# Designing a minibinder against a Klebsiella DUF4145 domain-containing protein

Target sequence: MDENIFSGPTFSQKVREIIDMLWPESDRGCVLVASSMIEEGLLELISSFLLPPTNSKDELFHGPAAPLSSLESRIAMAYRLGLITKSVAKSLGVFRKLRNEFAHRIETVNFDSPSALNRLNEIYRLFPELSDYLDDIGKRTDNHPLPIRLKFIMFFSSNIAAIKAVKTQVVPITPLEETKI

Starting binder, 94 residues: KKFPFEDRDARTAQALIAFLYDLAKAEFDSLDVDDEEDRKLAIEIAIDVSREARKIVDGYKKNIEDGEEKELLEEAFDYVVERVRDLKEEFRSR

Modelled complex:
């Protein structure tokens, strides 16, 4: 993750937009919406590096045989292309497990469950500077400990915005020149 | 829109609004006062942050019946608007 996640008007605009989409949701809704945004962000990031699709559907991402249709496959490809760091890839892998738990349970799920807390803390430990900063906001506003849902929203709005911001810095792959025979 | 936060909505709103302020400060710190486009952007940032803070406060108030808690939410809004105005004035004086 870029250490300057709080810089630049485009980044801050994206953070505010993502907060708008997350904060009215239930705990389950927050996780599922964040997952959709991460999946889209990774698609856009990978696409910014690759040659344009030959058709409007982009069969790498869409369709029954699409190799990059899943969150898991997009994380792996983005990392192997050097578009996300090892820490980001690891955190998104843990997030995928959290998302799967929240997507598949019929009963109401929330962040207070021991499983959800363990996954979130594993993610936050990969980004101790951001995690400590968010906890400090809690202390400054008499929210210590910072409510779990609020920390989730602040953390993931920042990380999703950062993933989307990396796209603007990607140098696309250079296509091979066509050779006349 | 309905907010799912618990009975401590005023304090959680204050934390989110403090986060918005810190983002605004980072935005202003990234701007160059000598760049005319950045001077225009400073005004837009102040408006955008204040608008978002109002949206958050109004959203939390929809689900709160306690008058004291509503007043705390309005205080959080007033605080961030004042602090963002101060950032803008500090930027313009660079």
């Amino acid at each position: 993750m870029d250490e300057n996640i709080f810089s630049g008007p485009t980044f801050s605009q994206k953070v505010r937009e993502i907060i708008d989409m997350l904060w009215p949701e239930s705990d389950r809704g927050c996780v599922l919406v964040a997952s959709s945004m991460i999946e889209e962000g990774l698609l856009e990031l990978i696409s910014s590096f690759l040659l344009p699709p030959t058709n409007s559907k982009d069969e790498l991402f869409h369709g029954p045989a699409a190799p990059l249709s899943s969150l898991e496959s997009r994380i792996a490809m983005a990392y192997r292309l050097g578009l996300i760091t090892k820490s980001v890839a690891k955190s998104l892998g843990v997030f995928r497990k959290l998302r799967n738990e929240f997507a598949h349970r019929i009963e109401t799920v929330n962040f207070d469950s021991p499983s959800a807390l363990n996954r979130l803390n594993e993610i936050y430990r990969l980004f101790p500077e951001l995690s400590d900063y968010l906890d400090d906001i809690g202390k400054r506003t008499d929210n210590h400990p910072l409510p779990i849902r609020l920390k989730f929203i602040m953390f993931f709005s920042s990380n999703i915005a950062a993933i989307k911001a990396v796209k603007t810095q990607v140098v696309p792959i250079t296509p091979l020149e066509e050779t006349k025979i | 829109k309905k907010f799912p936060f618990e009975d401590r909505d005023a304090r959680t709103a204050q934390a989110l609004i403090a986060f918005l302020y810190d983002l605004a400060k980072a935005e202003f710190d990234s701007l160059d006062v000598d760049d005319e486009e950045d001077r225009k952007l400073a005004i837009e940032i102040a408006i955008d942050v204040s608008r978002e803070a109002r949206k958050i406060v109004d959203g939390y108030k929809k689900n709160i019946e306690d008058g004291e808690e509503k007043e705390l939410l309005e205080e959080a809004f007033d605080y961030v608007v004042e602090r963002v105005r101060d950032l803008k004035e500090e930027f313009r004086s660079r």

All structures and outcomes here were computed from models of the binding interface, not measured.

## Helix 1 and the N-terminal loop

Round 1 combined Q14->N and F19->R in the binder's helix 1, and predicted binding was greatly reduced. Q14 had only grazed target T141, whereas F19 had nestled among target F6, V15, I19, Y133, L134, I137 and M154. The variant could not be placed reliably, plausibly because a charged arginine suits that hydrophobic pocket poorly.

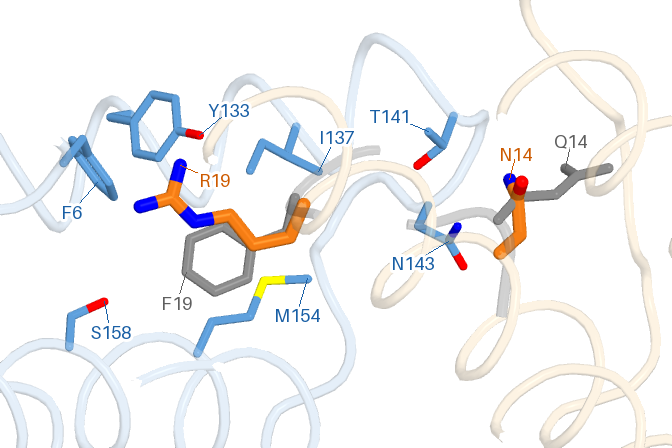
F19->R and Q14->N laid onto the earlier pose near target Y133, I137, T141 and M154, with old side chains gray, new ones orange and target residues blue. The close-ups each come from a single predicted structure, whose polar contacts are dashed; the discussion ignores those that don't recur across predictions.

Round 2 paired T12->M in helix 1 with I56->Y in helix 2, and the variant ranked worse. Methionine kept threonine's contact with target L150 and added P147. Tyrosine traded a faint contact with target W23 for packing against I19. These added contacts do not explain the decline.

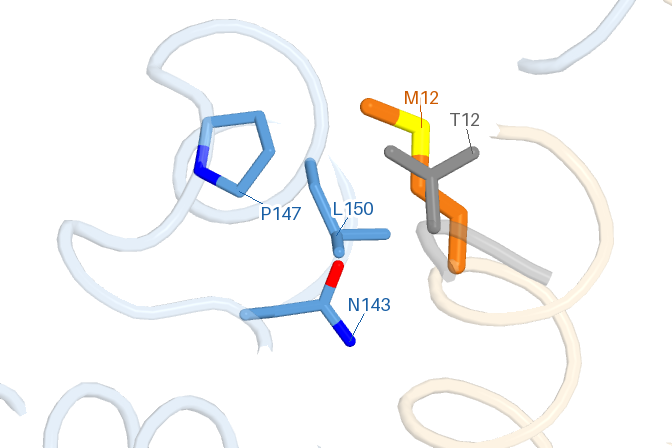
T12->M beside target N143, P147 and L150.

In round 3, F3->L with E27->I gave a far poorer predicted binder. The loop residue F3 had rested against target W23 and P24, while E27 in helix 1 had hydrogen-bonded to target S12 and formed a salt bridge with R16. Leucine is smaller than phenylalanine and isoleucine can make neither polar bond, so either could explain why no dependable pose emerged.

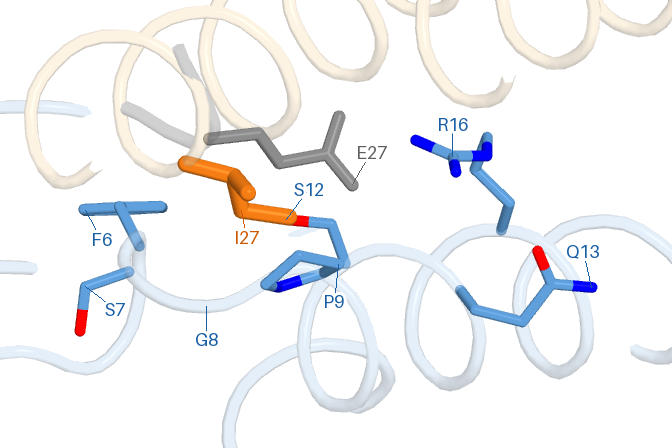
E27->I laid onto the earlier pose near target P9, S12 and R16.

Round 4 tested F19->P alone, which was predicted to be severely damaging. Again the binding mode was uncertain. Proline removes the ring that filled the target's pocket and also tends to distort helices, so both packing and backbone shape may have suffered.

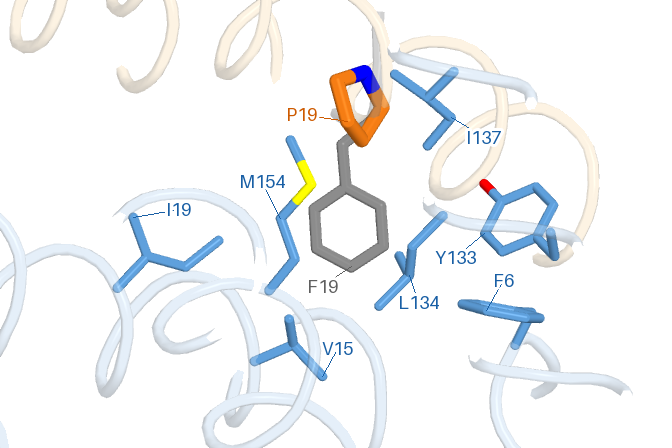
F19->P laid onto the earlier pose among target V15, I19, Y133, I137 and M154.

Round 5 introduced P4->E in the N-terminal loop and Y60->V in helix 2, and this design came out ahead in the prediction. P4 had lain against target P24 and R149, but glutamate found no lasting partner. Valine only brushed target W23, where tyrosine had packed. Binder F3 also left W23, while Q14 settled against target T141. The mostly lost contacts offer no clear reason for the gain. Both substitutions were carried into the current lead.

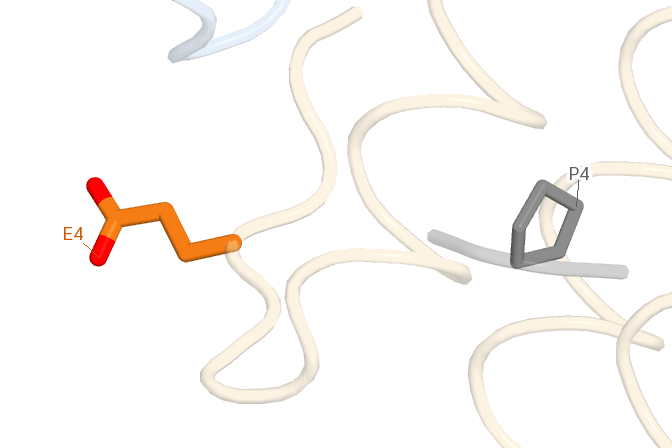
P4->E, with the old binder laid onto the new pose and no target residue close enough to be drawn.

## The polar rim and helix 2

Round 6 made E27->Q, leaving predicted binding essentially unchanged. Glutamine gave up the salt bridge to target R16 and the hydrogen bond to S12, but stayed against S12 and bonded to the backbone of P9. The backbone of binder L23 also bonded to target S12. A neutral polar side chain apparently served as well as a charged one. The current lead kept E27.

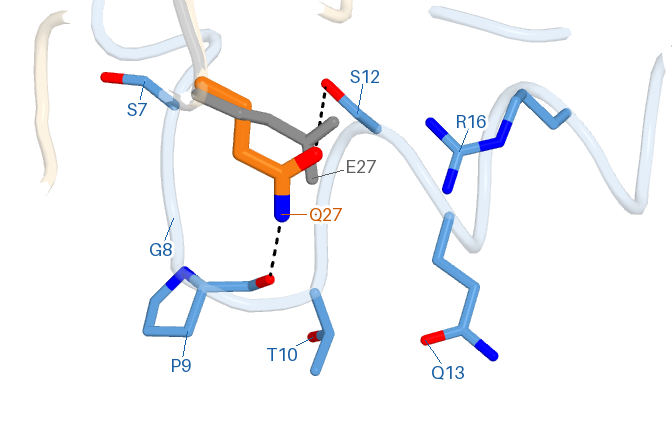
E27->Q near target P9, S12 and R16.

In round 7, D22->F in helix 1 and D48->E in helix 2 ranked much worse. D22 had hydrogen-bonded to target Y133 and paired with R140. Phenylalanine lay against target L130 and Y133 but could make neither bond. Position 48 touched the target only lightly before and after. The binder shifted, and its F19 lost target Y133. Removing the aspartate's polar anchor is the likelier cause, though it was not tested alone.

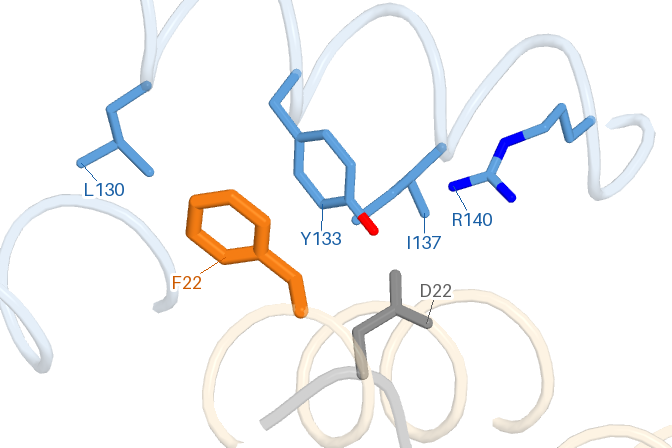
D22->F beside target L130, Y133, I137 and R140.

Round 8 made the single substitution E52->L in helix 2, and predicted binding improved. Glutamate had sat against target D20, bringing negative charges together. Leucine instead packed against target R16, I19 and D20. Relief of repulsion and added nonpolar contact probably outweighed the losses elsewhere: binder L16 left target I19 and W23, and binder E27 lost its hydrogen bond to target S12. L52 joined the current lead.

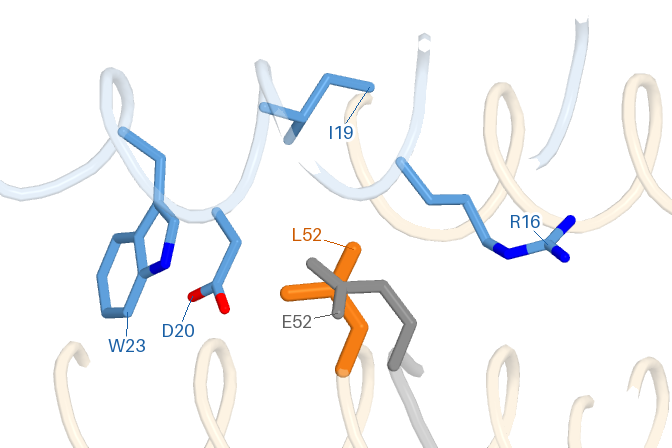
E52->L among target R16, I19, D20 and W23.

Round 9 brought L23->K in helix 1 and K55->Y in helix 2, and the pair fell far behind in the prediction. L23 had fitted against target S12 and V15, whereas lysine merely skimmed F11, S12 and S158. Tyrosine reached target W23 but sacrificed K55's salt bridge to D20. Either a charge beside the hydrophobic patch or the lost ion pair could have been responsible.

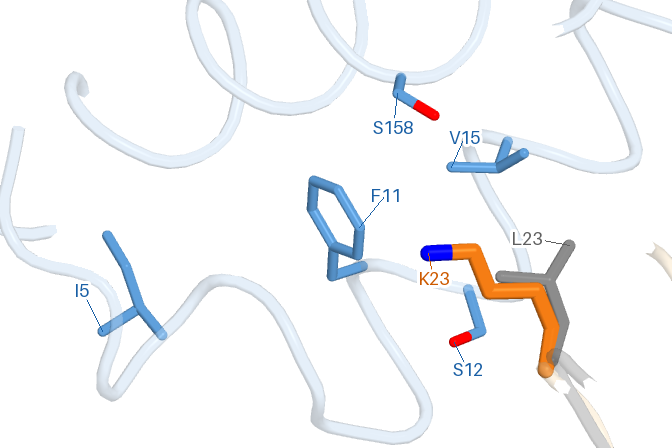
L23->K near target F11, S12, V15 and S158.

Round 10 tried A26->S and E27->T in helix 1, which were predicted to be tolerated, with no real gain. Serine exchanged alanine's contact with target F6 for a slight one with S7. Threonine lay against target P9 and S12 and hydrogen-bonded to S12, while binder D48 took over the salt bridge to target R16. These replacements may have balanced the losses. Neither substitution was kept.

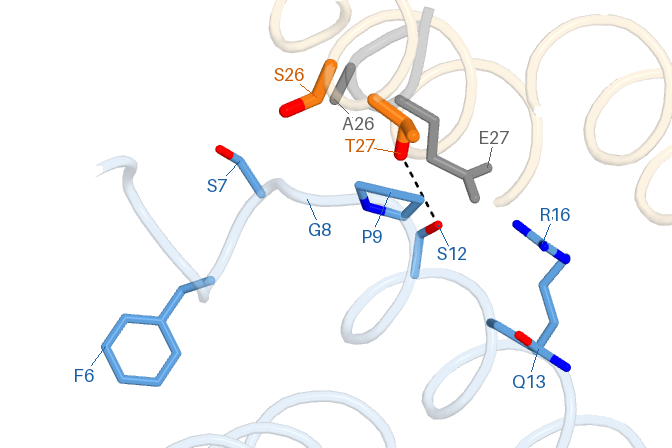
E27->T and A26->S near target F6, S7, P9, S12 and R16.

## The hydrophobic pocket and its borders

Round 11 combined F19->S with the loop substitution L31->S, sharply reducing predicted binding. Of the target's pocket residues, S19 retained only M154, and S31 lost leucine's contact with target P9. The binder moved, and its D22 came away from target Y133. Although L31->S may have contributed, every replacement of F19 was consistent with the pocket needing a large hydrophobic side chain.

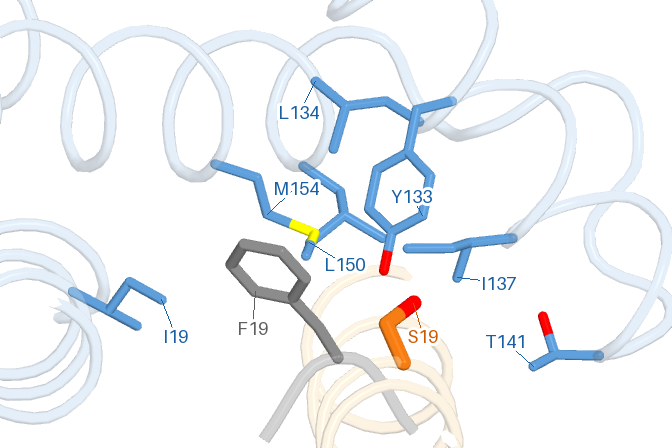
F19->S near target I19, Y133, L134, I137 and M154.

Round 12 tested A18->S in helix 1, and the variant ranked about level with the current lead. Alanine had lightly touched target I137 and T141, and serine grazed only T141. The position seemed too peripheral for an added hydroxyl to matter, and alanine stayed.

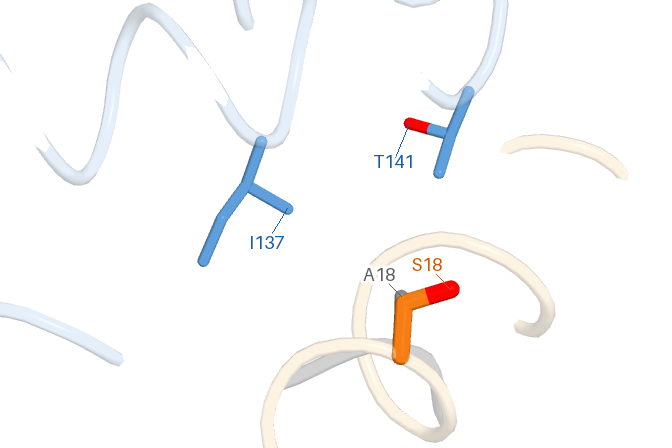
A18->S beside target I137 and T141.

Round 13 joined A15->T, also in helix 1, to A18->S and yielded a better predicted binder. A15 had only loosely approached the target. Threonine packed against target I137 and L150 and hydrogen-bonded to T141 and N143, its methyl and hydroxyl groups suiting this mixed surface. S18 remained marginal. Binder L16 regained target I19, while binder R11 lost its backbone hydrogen bond with target N143. Since A18->S alone had been neutral, T15 probably supplied the gain. Both entered the current lead.

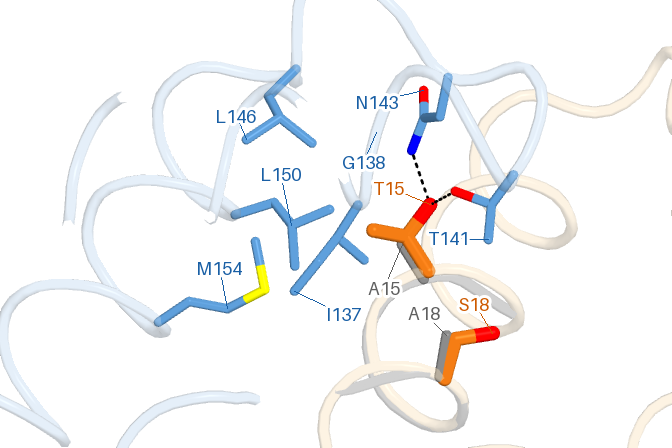
A15->T and A18->S near target I137, T141, N143 and L150.

In round 14, the loop substitution K2->Q made no appreciable difference to predicted binding. Lysine had hovered near target K139, R140 and D142. Glutamine rested against target T141, while binder E27 lost target P9. This exchange of peripheral contacts apparently counted for little, and K2 was retained.

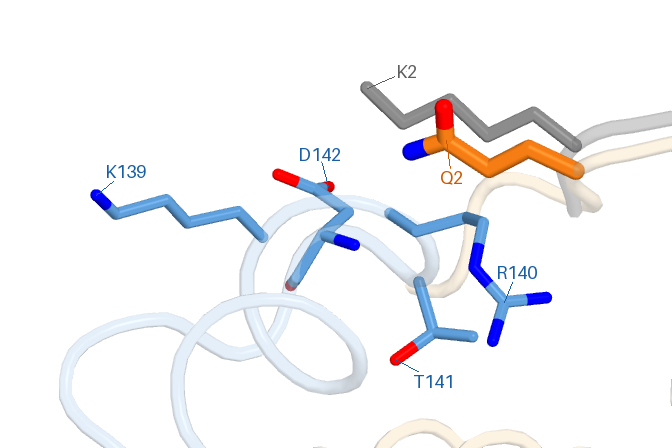
K2->Q near target K139, R140, T141 and D142.

Round 15 paired T15->P with Y21->F in helix 1, and the result ranked worse. Proline touched target T141, N143, L146 and L150, but lost I137 and threonine's hydrogen bonds. Neither residue at position 21 engaged the target consistently. New bonds from binder R11 to target N143 and binder S18 to target R140 did not compensate. The missing threonine hydroxyl, or strain from proline, is a plausible cause.

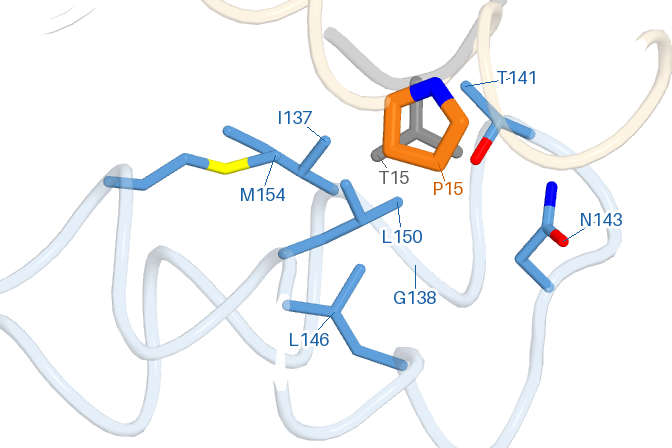
T15->P among target I137, T141, N143, L146 and L150.

## The surfaces around target P9 and W23

Round 16 combined E27->F with I56->M and was predicted to be strongly damaging. Phenylalanine lay against target G8 and P9, abandoning S12 and R16. Methionine preserved isoleucine's contact with target W23. Binder D48 paired with target R16, but binder L31 and V49 lost target P9 and R16, respectively. Together with the earlier rounds, this suggested that position 27 prefers polar residues, although neither hydrophobic replacement was tested alone.

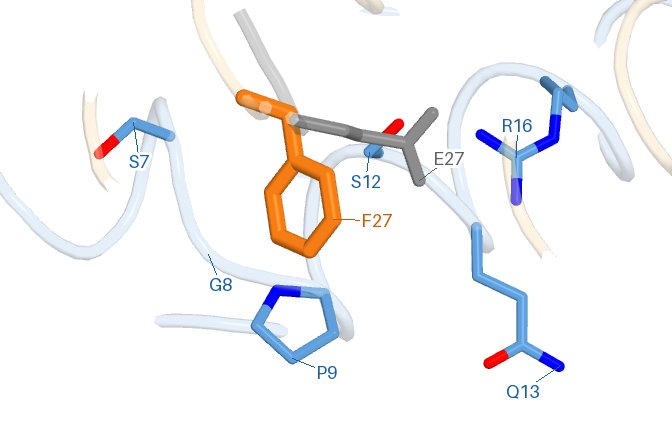
E27->F near target G8, P9, S12 and R16.

## What the target wants from a binder

The best design overall came from round 13 and carried P4->E, A15->T, A18->S, E52->L and Y60->V. It ranked far better than the start, and its interface was predicted with confidence.

Final sequence: KKFEFEDRDARTAQTLISFLYDLAKAEFDSLDVDDEEDRKLAIEIAIDVSRLARKIVDGVKKNIEDGEEKELLEEAFDYVVERVRDLKEEFRSR

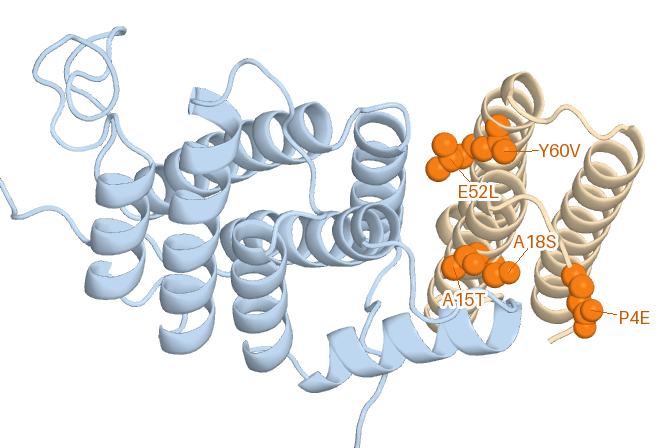
The final complex, with the target pale blue, the binder pale orange and side chains that differ from the start as orange spheres.

The predictions favor a large hydrophobic residue at binder position 19, where phenylalanine fills the pocket of target V15, I19, Y133, L134, I137 and M154, flanked by binder L16 and L23. At the pocket's border they favor a small side chain that can both pack and hydrogen-bond, as binder T15 does around target T141 and N143. Facing target D20, they prefer leucine to glutamate at binder position 52.

Evidence from paired substitutions also supports keeping binder D22 against target Y133 and R140, and binder K55 against target D20. Binder position 27 accepts glutamate, glutamine or threonine near target S12, while positions 2 and 18 tolerated the polar replacements tried.

The predictions argue against small or charged residues in the pocket, proline at binder positions 15 and 19, an acid facing target D20 and, less certainly, hydrophobic residues at binder positions 22 and 27.